The target was the copper-containing nitrite reductase from Cytophagales.

Target sequence: MSKNSICLTLLILIFASCGQSKTSNENTLATIKDTKILQYAIEGKVLYENYCANCHQKDGTGLGKLIPPLNPSDYMLADIGRTARIIKHGQKGEIEVNGVKYDQVMPSNPRLTNMEIAQIMTYIYNIWGNKEGVIDANRVGDYLQEKSTAED

Starting minibinder sequence: MSKFLEEMAEKLERLVEESGINDEEFKREMDEIGDMMVKLYELVKKGGSPEEFEKEFEKFLEKLLKLFKKYPQVMEKLIKKVFELIDELKKLR

Predicted starting complex, target first:
Amino acid sequence: MSKNSICLTLLILIFASCGQSKTSNENTLATIKDTKILQYAIEGKVLYENYCANCHQKDGTGLGKLIPPLNPSDYMLADIGRTARIIKHGQKGEIEVNGVKYDQVMPSNPRLTNMEIAQIMTYIYNIWGNKEGVIDANRVGDYLQEKSTAED
Amino acid sequence: MSKFLEEMAEKLERLVEESGINDEEFKREMDEIGDMMVKLYELVKKGGSPEEFEKEFEKFLEKLLKLFKKYPQVMEKLIKKVFELIDELKKLR
Repeated sequence: MSKNSICLTLLILIFASCGQSKTSNENTLATIKDTKILQYAIEGKVLYENYCANCHQKDGTGLGKLIPPLNPSDYMLADIGRTARIIKHGQKGEIEVNGVKYDQVMPSNPRLTNMEIAQIMTYIYNIWGNKEGVIDANRVGDYLQEKSTAED
Repeated sequence: MSKFLEEMAEKLERLVEESGINDEEFKREMDEIGDMMVKLYELVKKGGSPEEFEKEFEKFLEKLLKLFKKYPQVMEKLIKKVFELIDELKKLR
């Protein structure tokens, strides 16, 4: 029997799909009760599916060691402003997500407006067990104006 | 060759043409990606061992990582084809 951690990853891809675990506590768009959060998140889901899900998947689980997950993501939760900058400007360099190292390039999305980024972020920060509340366009604007002297 | 693999080969050829990348290395790397997709497909279709598949899939992901670092502009379109392959592999099971 394989002891290789690579084997476990591939078994999840092939065999786990046959017996999906159900979670009773997963929050989704349908479970959001705050009207303002829901208004942002409805549009955010559409934008996520168009701009993000092609790589991160609709359920935010990414792909092995190639594409980091967003569901869950200690990296995403640790710095909300960083997420806004990554969505707008992309990401290069090595990061660590949930104890796993990723070194993949994420393309920029220069055409996304502050409101659209806010809608995406309100969506992903209020599902998958997250409860951030509204991330509005003014917050995104502030996050994008915050600059790193080593940003690259 | 299966209908899925024929359609995937056509999609990869279009991806290369639409990329506008005329780099000989890029075209060679994309040919290798296509070959690896065929190999993964055949391993599942023939009922190969999970261990053999896992080894080949890891090699495939490593190749993709290197390709995307060099040619990040093709990442979004190519990763969609990878997920199409994964969905097809699940159906063959």

All structures and binding outcomes described here were predicted by computer rather than measured.

The first candidate swapped in R93K, which was predicted to leave binding about as strong as before. R93, in the loop at the binder's C terminus, had only grazed target F15, and the lysine found no consistent partner. The change kept the positive charge and gave up little contact. The starting sequence remained the working design.

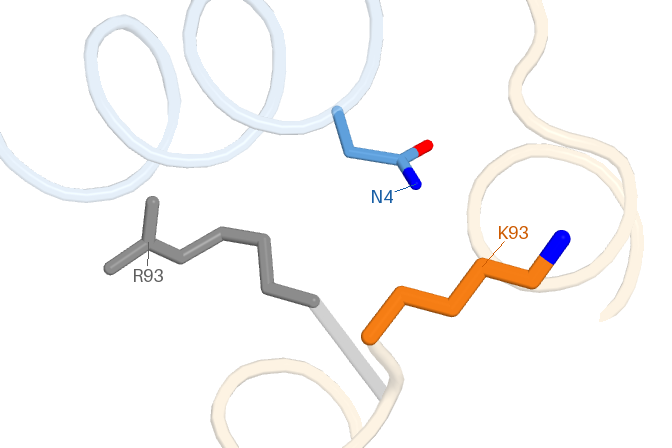
R93K near target N4, with the old binder laid onto the new pose, the old side chain in gray, the new one in orange and the target in blue. In every panel, a dashed line is a polar contact in that particular model; the text follows the consensus of the predictions, so the two can differ.

The M75W/F83Y candidate was expected to bind less well than the working design. On binder helix 4, M75 had rested against target Q104, and F83 against target C55, Q57 and L63. Both changes added bulk, but the candidate could not be placed reliably on the target, and their effects could not be separated. Neither was kept.

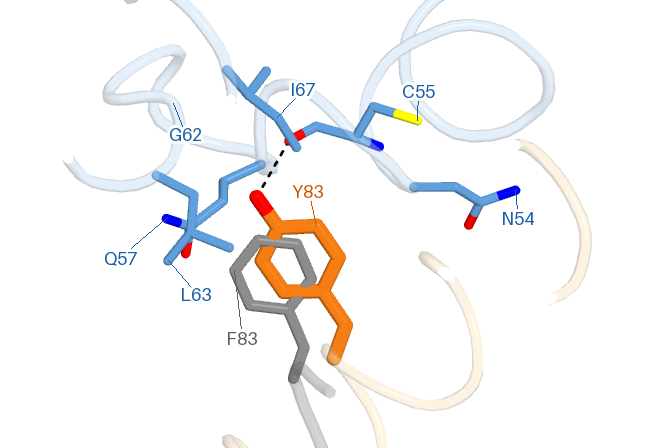
F83Y beside target N54, C55, Q57 and L63.

L65S was modelled as a probable improvement. On binder helix 3, the leucine had packed against target L66 and Q104, whereas the serine formed a hydrogen bond to Q104. The binder shifted, and its K69 gained a hydrogen bond to the backbone of target D103. A small polar side chain may have let the helix settle more closely against this polar loop. L65S entered the working design.

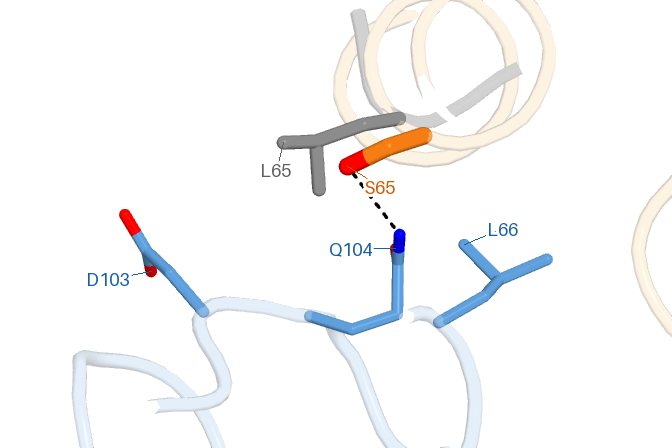
L65S beside target L66, D103 and Q104.

For the combination of F53L, F83N and K90E, the computed verdict was neutral for binding. N83 traded the phenylalanine's packing against target Q57 and L63 for hydrogen bonds to Q57 and the backbone of target N54. E90 gained contact with target F15, while binder position 53 had no lasting contact with either side chain. The pose moved, and binder E76 lost its hydrogen bond and packing with target N54. Gains and losses may have cancelled, and the changes were not retained.

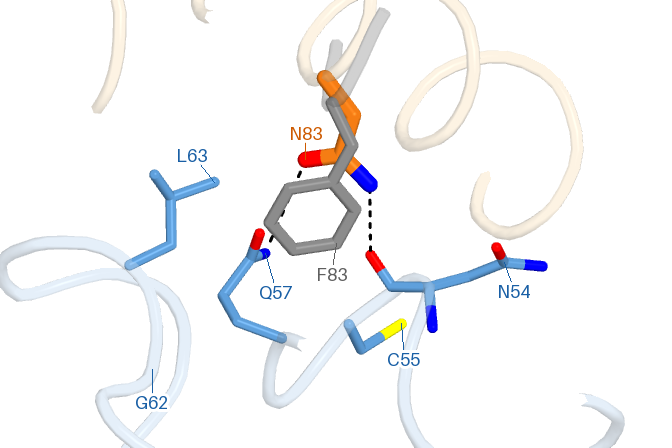
F83N among target N54, C55, Q57 and L63.

L64G with S65R was predicted to be strongly unfavorable. The pair removed the leucine that lay against target L66 and the serine that bonded to target Q104, and no dependable binding arrangement emerged. Glycine offers no side chain for packing and tends to loosen helices, while arginine needs much more room than serine, so either could have contributed. The candidate was set aside.

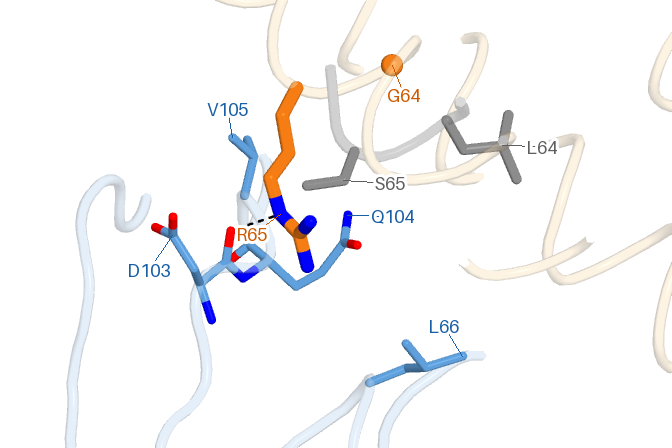
L64G and S65R facing target L66, D103, Q104 and V105.

Swapping in L64V and I86Q was predicted to give a weaker binder. V64 still met target L66, although the pose shifted. Binder I86 had brushed target L63, and Q86 made similarly faint contact with target Q57 and L63. These contacts did not clearly explain the decline, though valine's shorter reach and lower helix preference may have mattered. The working design was unchanged.

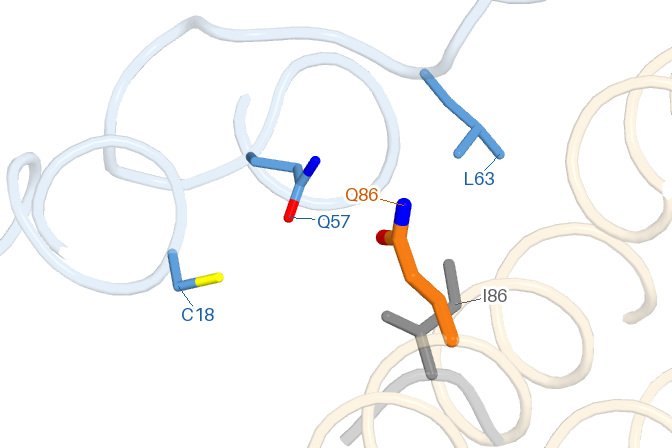
I86Q near target C18, Q57 and L63.

The L64S/E76L/R93Y candidate was expected to bind less tightly than the working design. Binder L64 had packed against target L66, E76 had touched and hydrogen-bonded to target N54, and R93 had skimmed target L11. The new placement was too uncertain to assign contacts. Serine beside a hydrophobic partner and leucine beside a polar one were both plausible mismatches. None of the changes went forward.

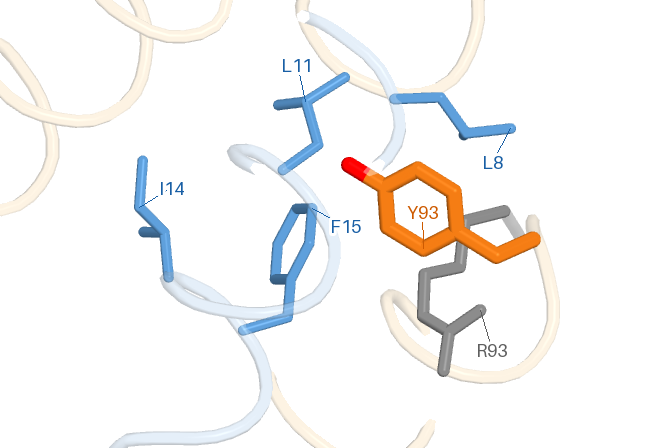
R93Y near target L8, L11, I14 and F15.

K69F with F83L was modelled as a probable impairment. Binder K69 had engaged target D103 through a salt bridge, packing and a hydrogen bond to its backbone, while F83 had lain against target Q57 and L63. The candidate had no well-defined pose. Phenylalanine could supply neither of the lysine's polar interactions, a likely cost, although F83L may have shared the responsibility. Both were dropped.

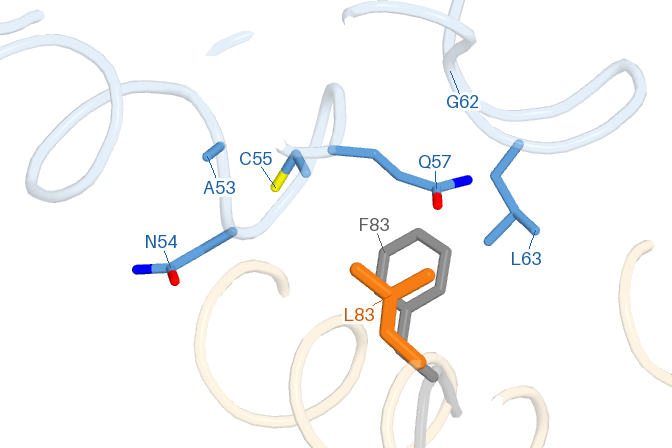
F83L beside target N54, C55, Q57 and L63.

For L64F, S65L and F83Q together, the computed verdict was severely destabilizing for binding. The changes altered the binder residues that met target L66, target Q104 and the target Q57/L63 patch, respectively, and no trustworthy complex was obtained. S65L reversed an earlier gain and probably accounted for part of the loss, but the shares of the other changes were unresolved. The working design stood.

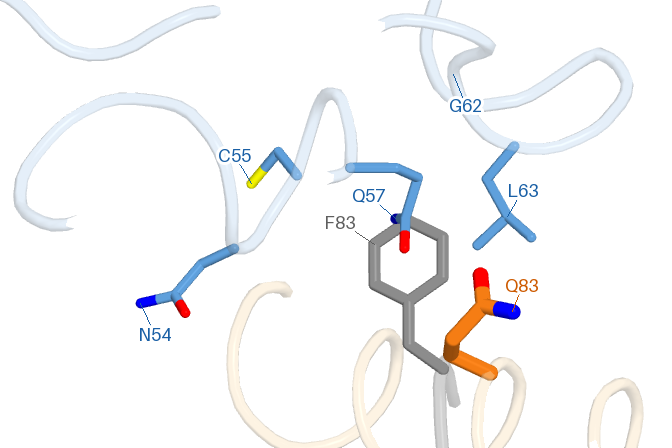
F83Q alongside target N54, C55, Q57 and L63.

F83Y alone was predicted to be favorable. Tyrosine preserved the ring's packing against target Q57 and L63, added packing against target C55 and formed a hydrogen bond to the C55 backbone. A ring tipped with a hydroxyl appeared to suit a patch offering both nonpolar surface and accessible backbone. The earlier decline with M75W/F83Y therefore pointed toward the tryptophan, although that candidate had also lacked S65. F83Y joined L65S in the working design.

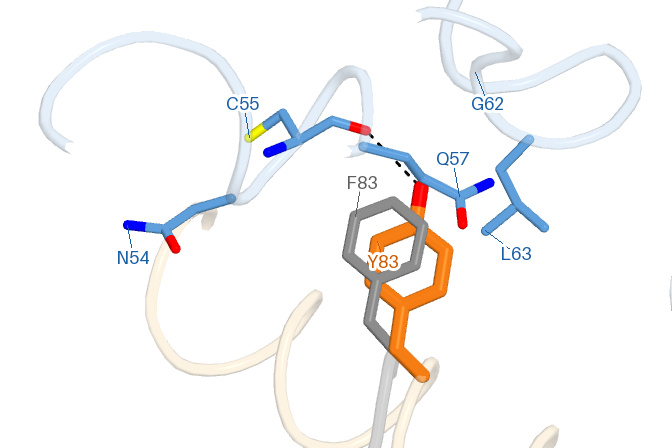
F83Y among target N54, C55, Q57, G62 and L63.

Introducing F57W, L64P and Y83A was predicted to leave a much weaker binder. Binder F57 had only brushed target L63, but L64 had packed against target L66, and Y83 had supplied packing and the bond to the target C55 backbone. The new contacts could not be established. Proline within helix 3 probably distorted it, and alanine removed the ring at position 83. The candidate was discarded.

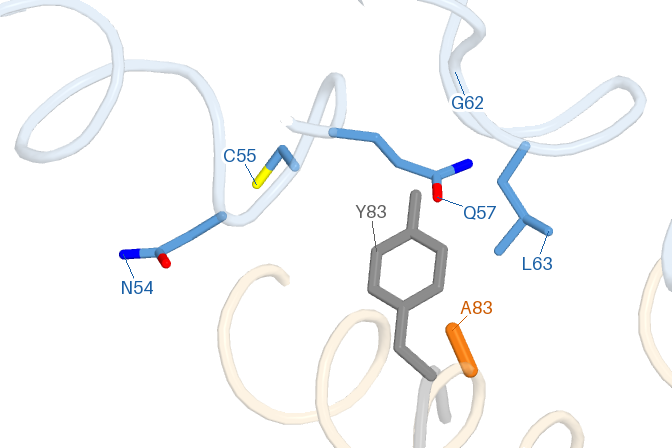
Y83A near target C55, Q57 and L63, with the candidate laid onto the earlier design's pose.

The Y83S candidate was expected to bind far less well than the working design. Its position on the target was uncertain, but as a single change it isolated the importance of the tyrosine. Serine retained a hydroxyl, yet was presumably too short to bring it to the target C55 backbone or to cover target Q57 and L63. Y83 was retained.

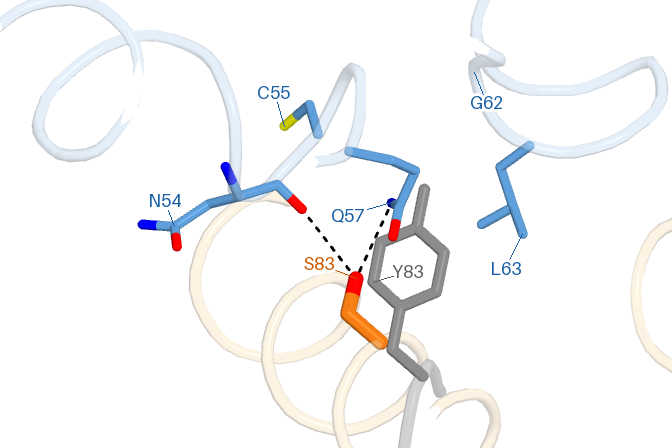
Y83S facing target N54, C55, Q57 and L63.

K80D with Y83T was modelled as a probable impairment, and a large one. Binder K80 had leaned against target N54, one helical turn from the tyrosine's contacts with target C55, Q57 and L63. No reliable pose was found. By analogy with Y83S, the small threonine could have explained the loss, leaving the effect of the charge reversal at position 80 unknown. Neither change was adopted.

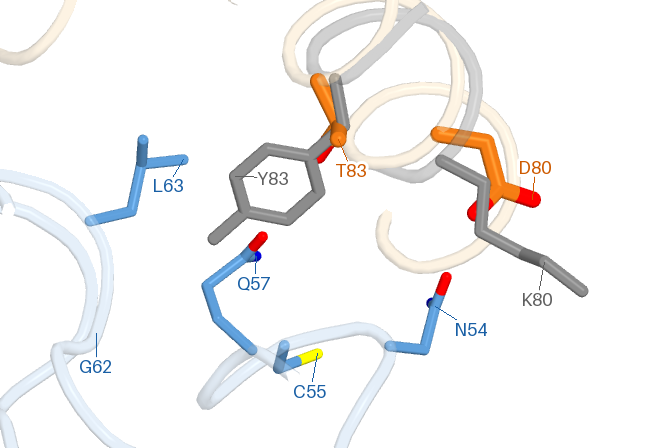
K80D and Y83T near target N54, C55, Q57 and L63.

R93K was tried again on the updated working design, and the computed verdict was neutral for binding. Here R93 had no persistent contact, and the lysine only skimmed target C7 and L11. A backbone hydrogen bond between binder S65 and target Q104 disappeared without evident net cost. The change was not carried forward.

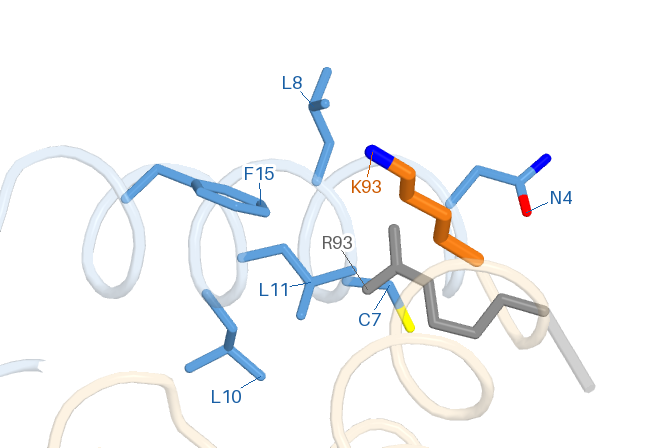
R93K near target C7, L8, L11 and F15.

R93V was predicted to have no appreciable effect. Unlike the arginine, valine packed against target C7, and binder F53 gained contact with target L13, while the backbone hydrogen bond between binder S65 and target Q104 was again lost. The added nonpolar contacts may have been offset, or may simply have been worth little. The working design kept R93.

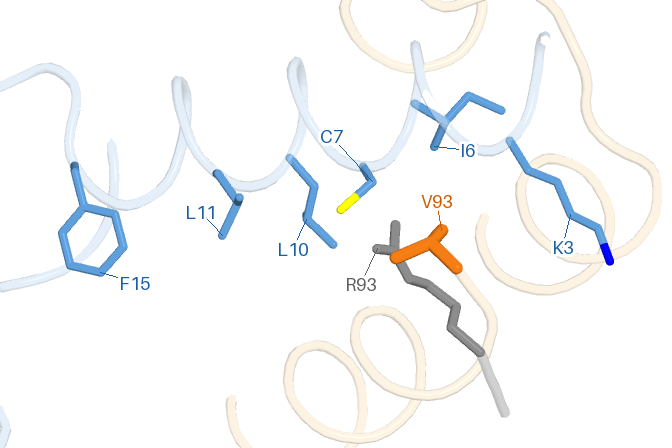
R93V near target C7, L10, L11 and F15.

Swapping in I79M and R93Q was predicted to give a stronger binder. On helix 4, I79 had contacted only target C55, whereas the longer, more flexible methionine also reached target L66 and I67. Q93, replacing an unengaged arginine, hydrogen-bonded to the backbone of target C7 and packed against target L8 and L11. Binder M75, Y83 and K90 gained contacts with target P107, N54 and F15, respectively, although binder S65 lost its backbone hydrogen bond to target Q104. Better filling of the hydrophobic patch was a plausible cause, but neither change was tested alone. Both entered the working design.

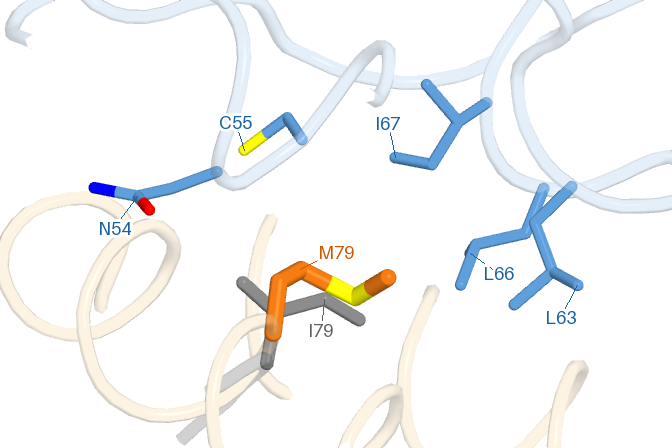
I79M among target C55, L63, L66 and I67.

The F53H/E76P/Q93I candidate was expected to bind more tightly than the working design. H53 gave up the phenylalanine's packing against target L10, L11 and I14. P76 replaced the glutamate's packing and hydrogen bond at target N54 with a backbone hydrogen bond to that residue, and I93 left target C7, L8 and L11 for F15. Contacts of binder L61 with target L66 and binder M75 with target Q104 also disappeared. With so much lost, the contacts did not readily explain the gain, though proline may have been tolerated because it lay near the start of helix 4. All three changes were kept.

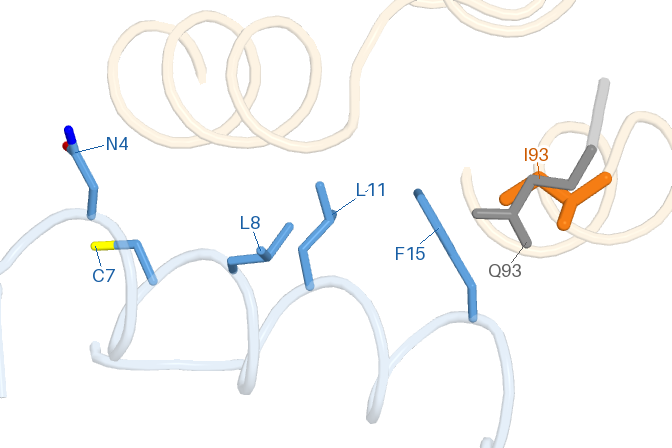
Q93I near target C7, L8, L11 and F15.

Y83N was modelled as a probable impairment. Asparagine hydrogen-bonded to target Q57 and the target N54 backbone, but surrendered the tyrosine's broad packing and its bond to the target C55 backbone. Binder P76 also lost its bond to target N54, and M79 lost contact with target L66 and I67, although binder L61 regained target L66. The new polar contacts apparently could not repay these losses, and Y83 stayed.

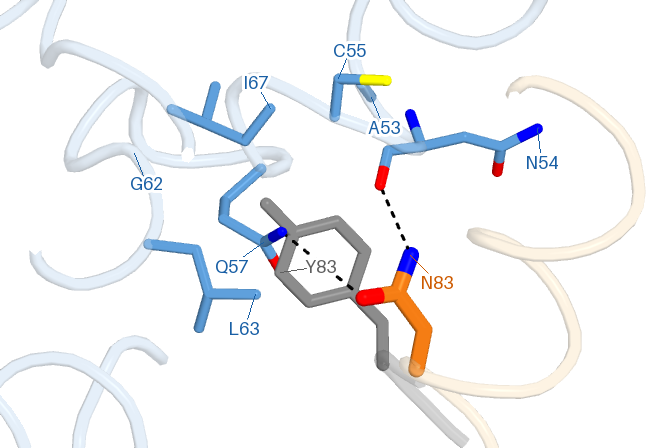
Y83N among target N54, C55, Q57, L63 and I67.

The best design overall was the F53H/E76P/Q93I candidate, which differed from the start by F53H, L65S, E76P, I79M, F83Y and R93I. It was predicted to bind far better than the starting design, and its interface was modelled with confidence.

Final sequence: MSKFLEEMAEKLERLVEESGINDEEFKREMDEIGDMMVKLYELVKKGGSPEEHEKEFEKFLEKLSKLFKKYPQVMPKLMKKVYELIDELKKLI

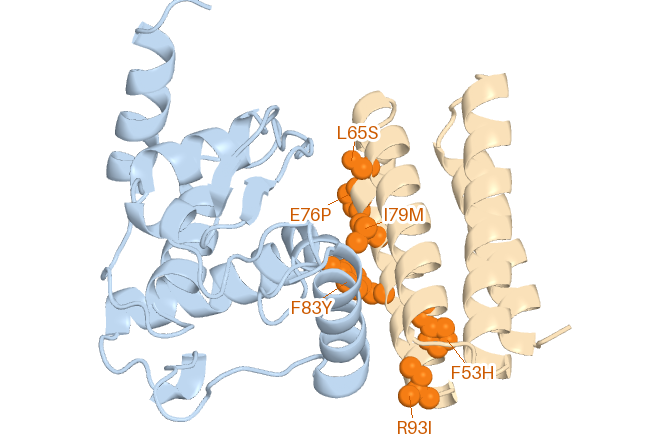
The whole final complex, with the target in pale blue, the binder in pale orange and the side chains that differ from the start as orange spheres.

Taken together, the predictions favored a binder that presented helices 3 and 4 to the target surface around N54 to I67 and D103 to P107. On helix 3, the preferred arrangement had hydrophobic L64 and F68 against target L66, a small polar serine at position 65 bonded to target Q104, and positively charged K69 paired with target D103. On helix 4, it had M75 against target C55, V105 and P107, M79 against target C55, L66 and I67, and P76 and K80 beside target N54. The clearest preference was for tyrosine at binder position 83, which combined aromatic packing with a hydrogen bond to the target C55 backbone. Among the retained changes, only L65S and F83Y were supported in isolation.

The predictions argued against small residues in place of binder Y83, with asparagine costing less than serine. Every candidate that replaced binder L64, K69, M75 or K80, or put a large residue back at position 65, also fared worse, although always in company with other changes. Binder position 93 tolerated both charged and nonpolar side chains, and extra contact with the target's N-terminal segment did not reliably improve predicted binding. The favored design kept nonpolar side chains over target L66 and I67, a tyrosine ring over target L63, and polar partners within reach of target N54, D103 and Q104.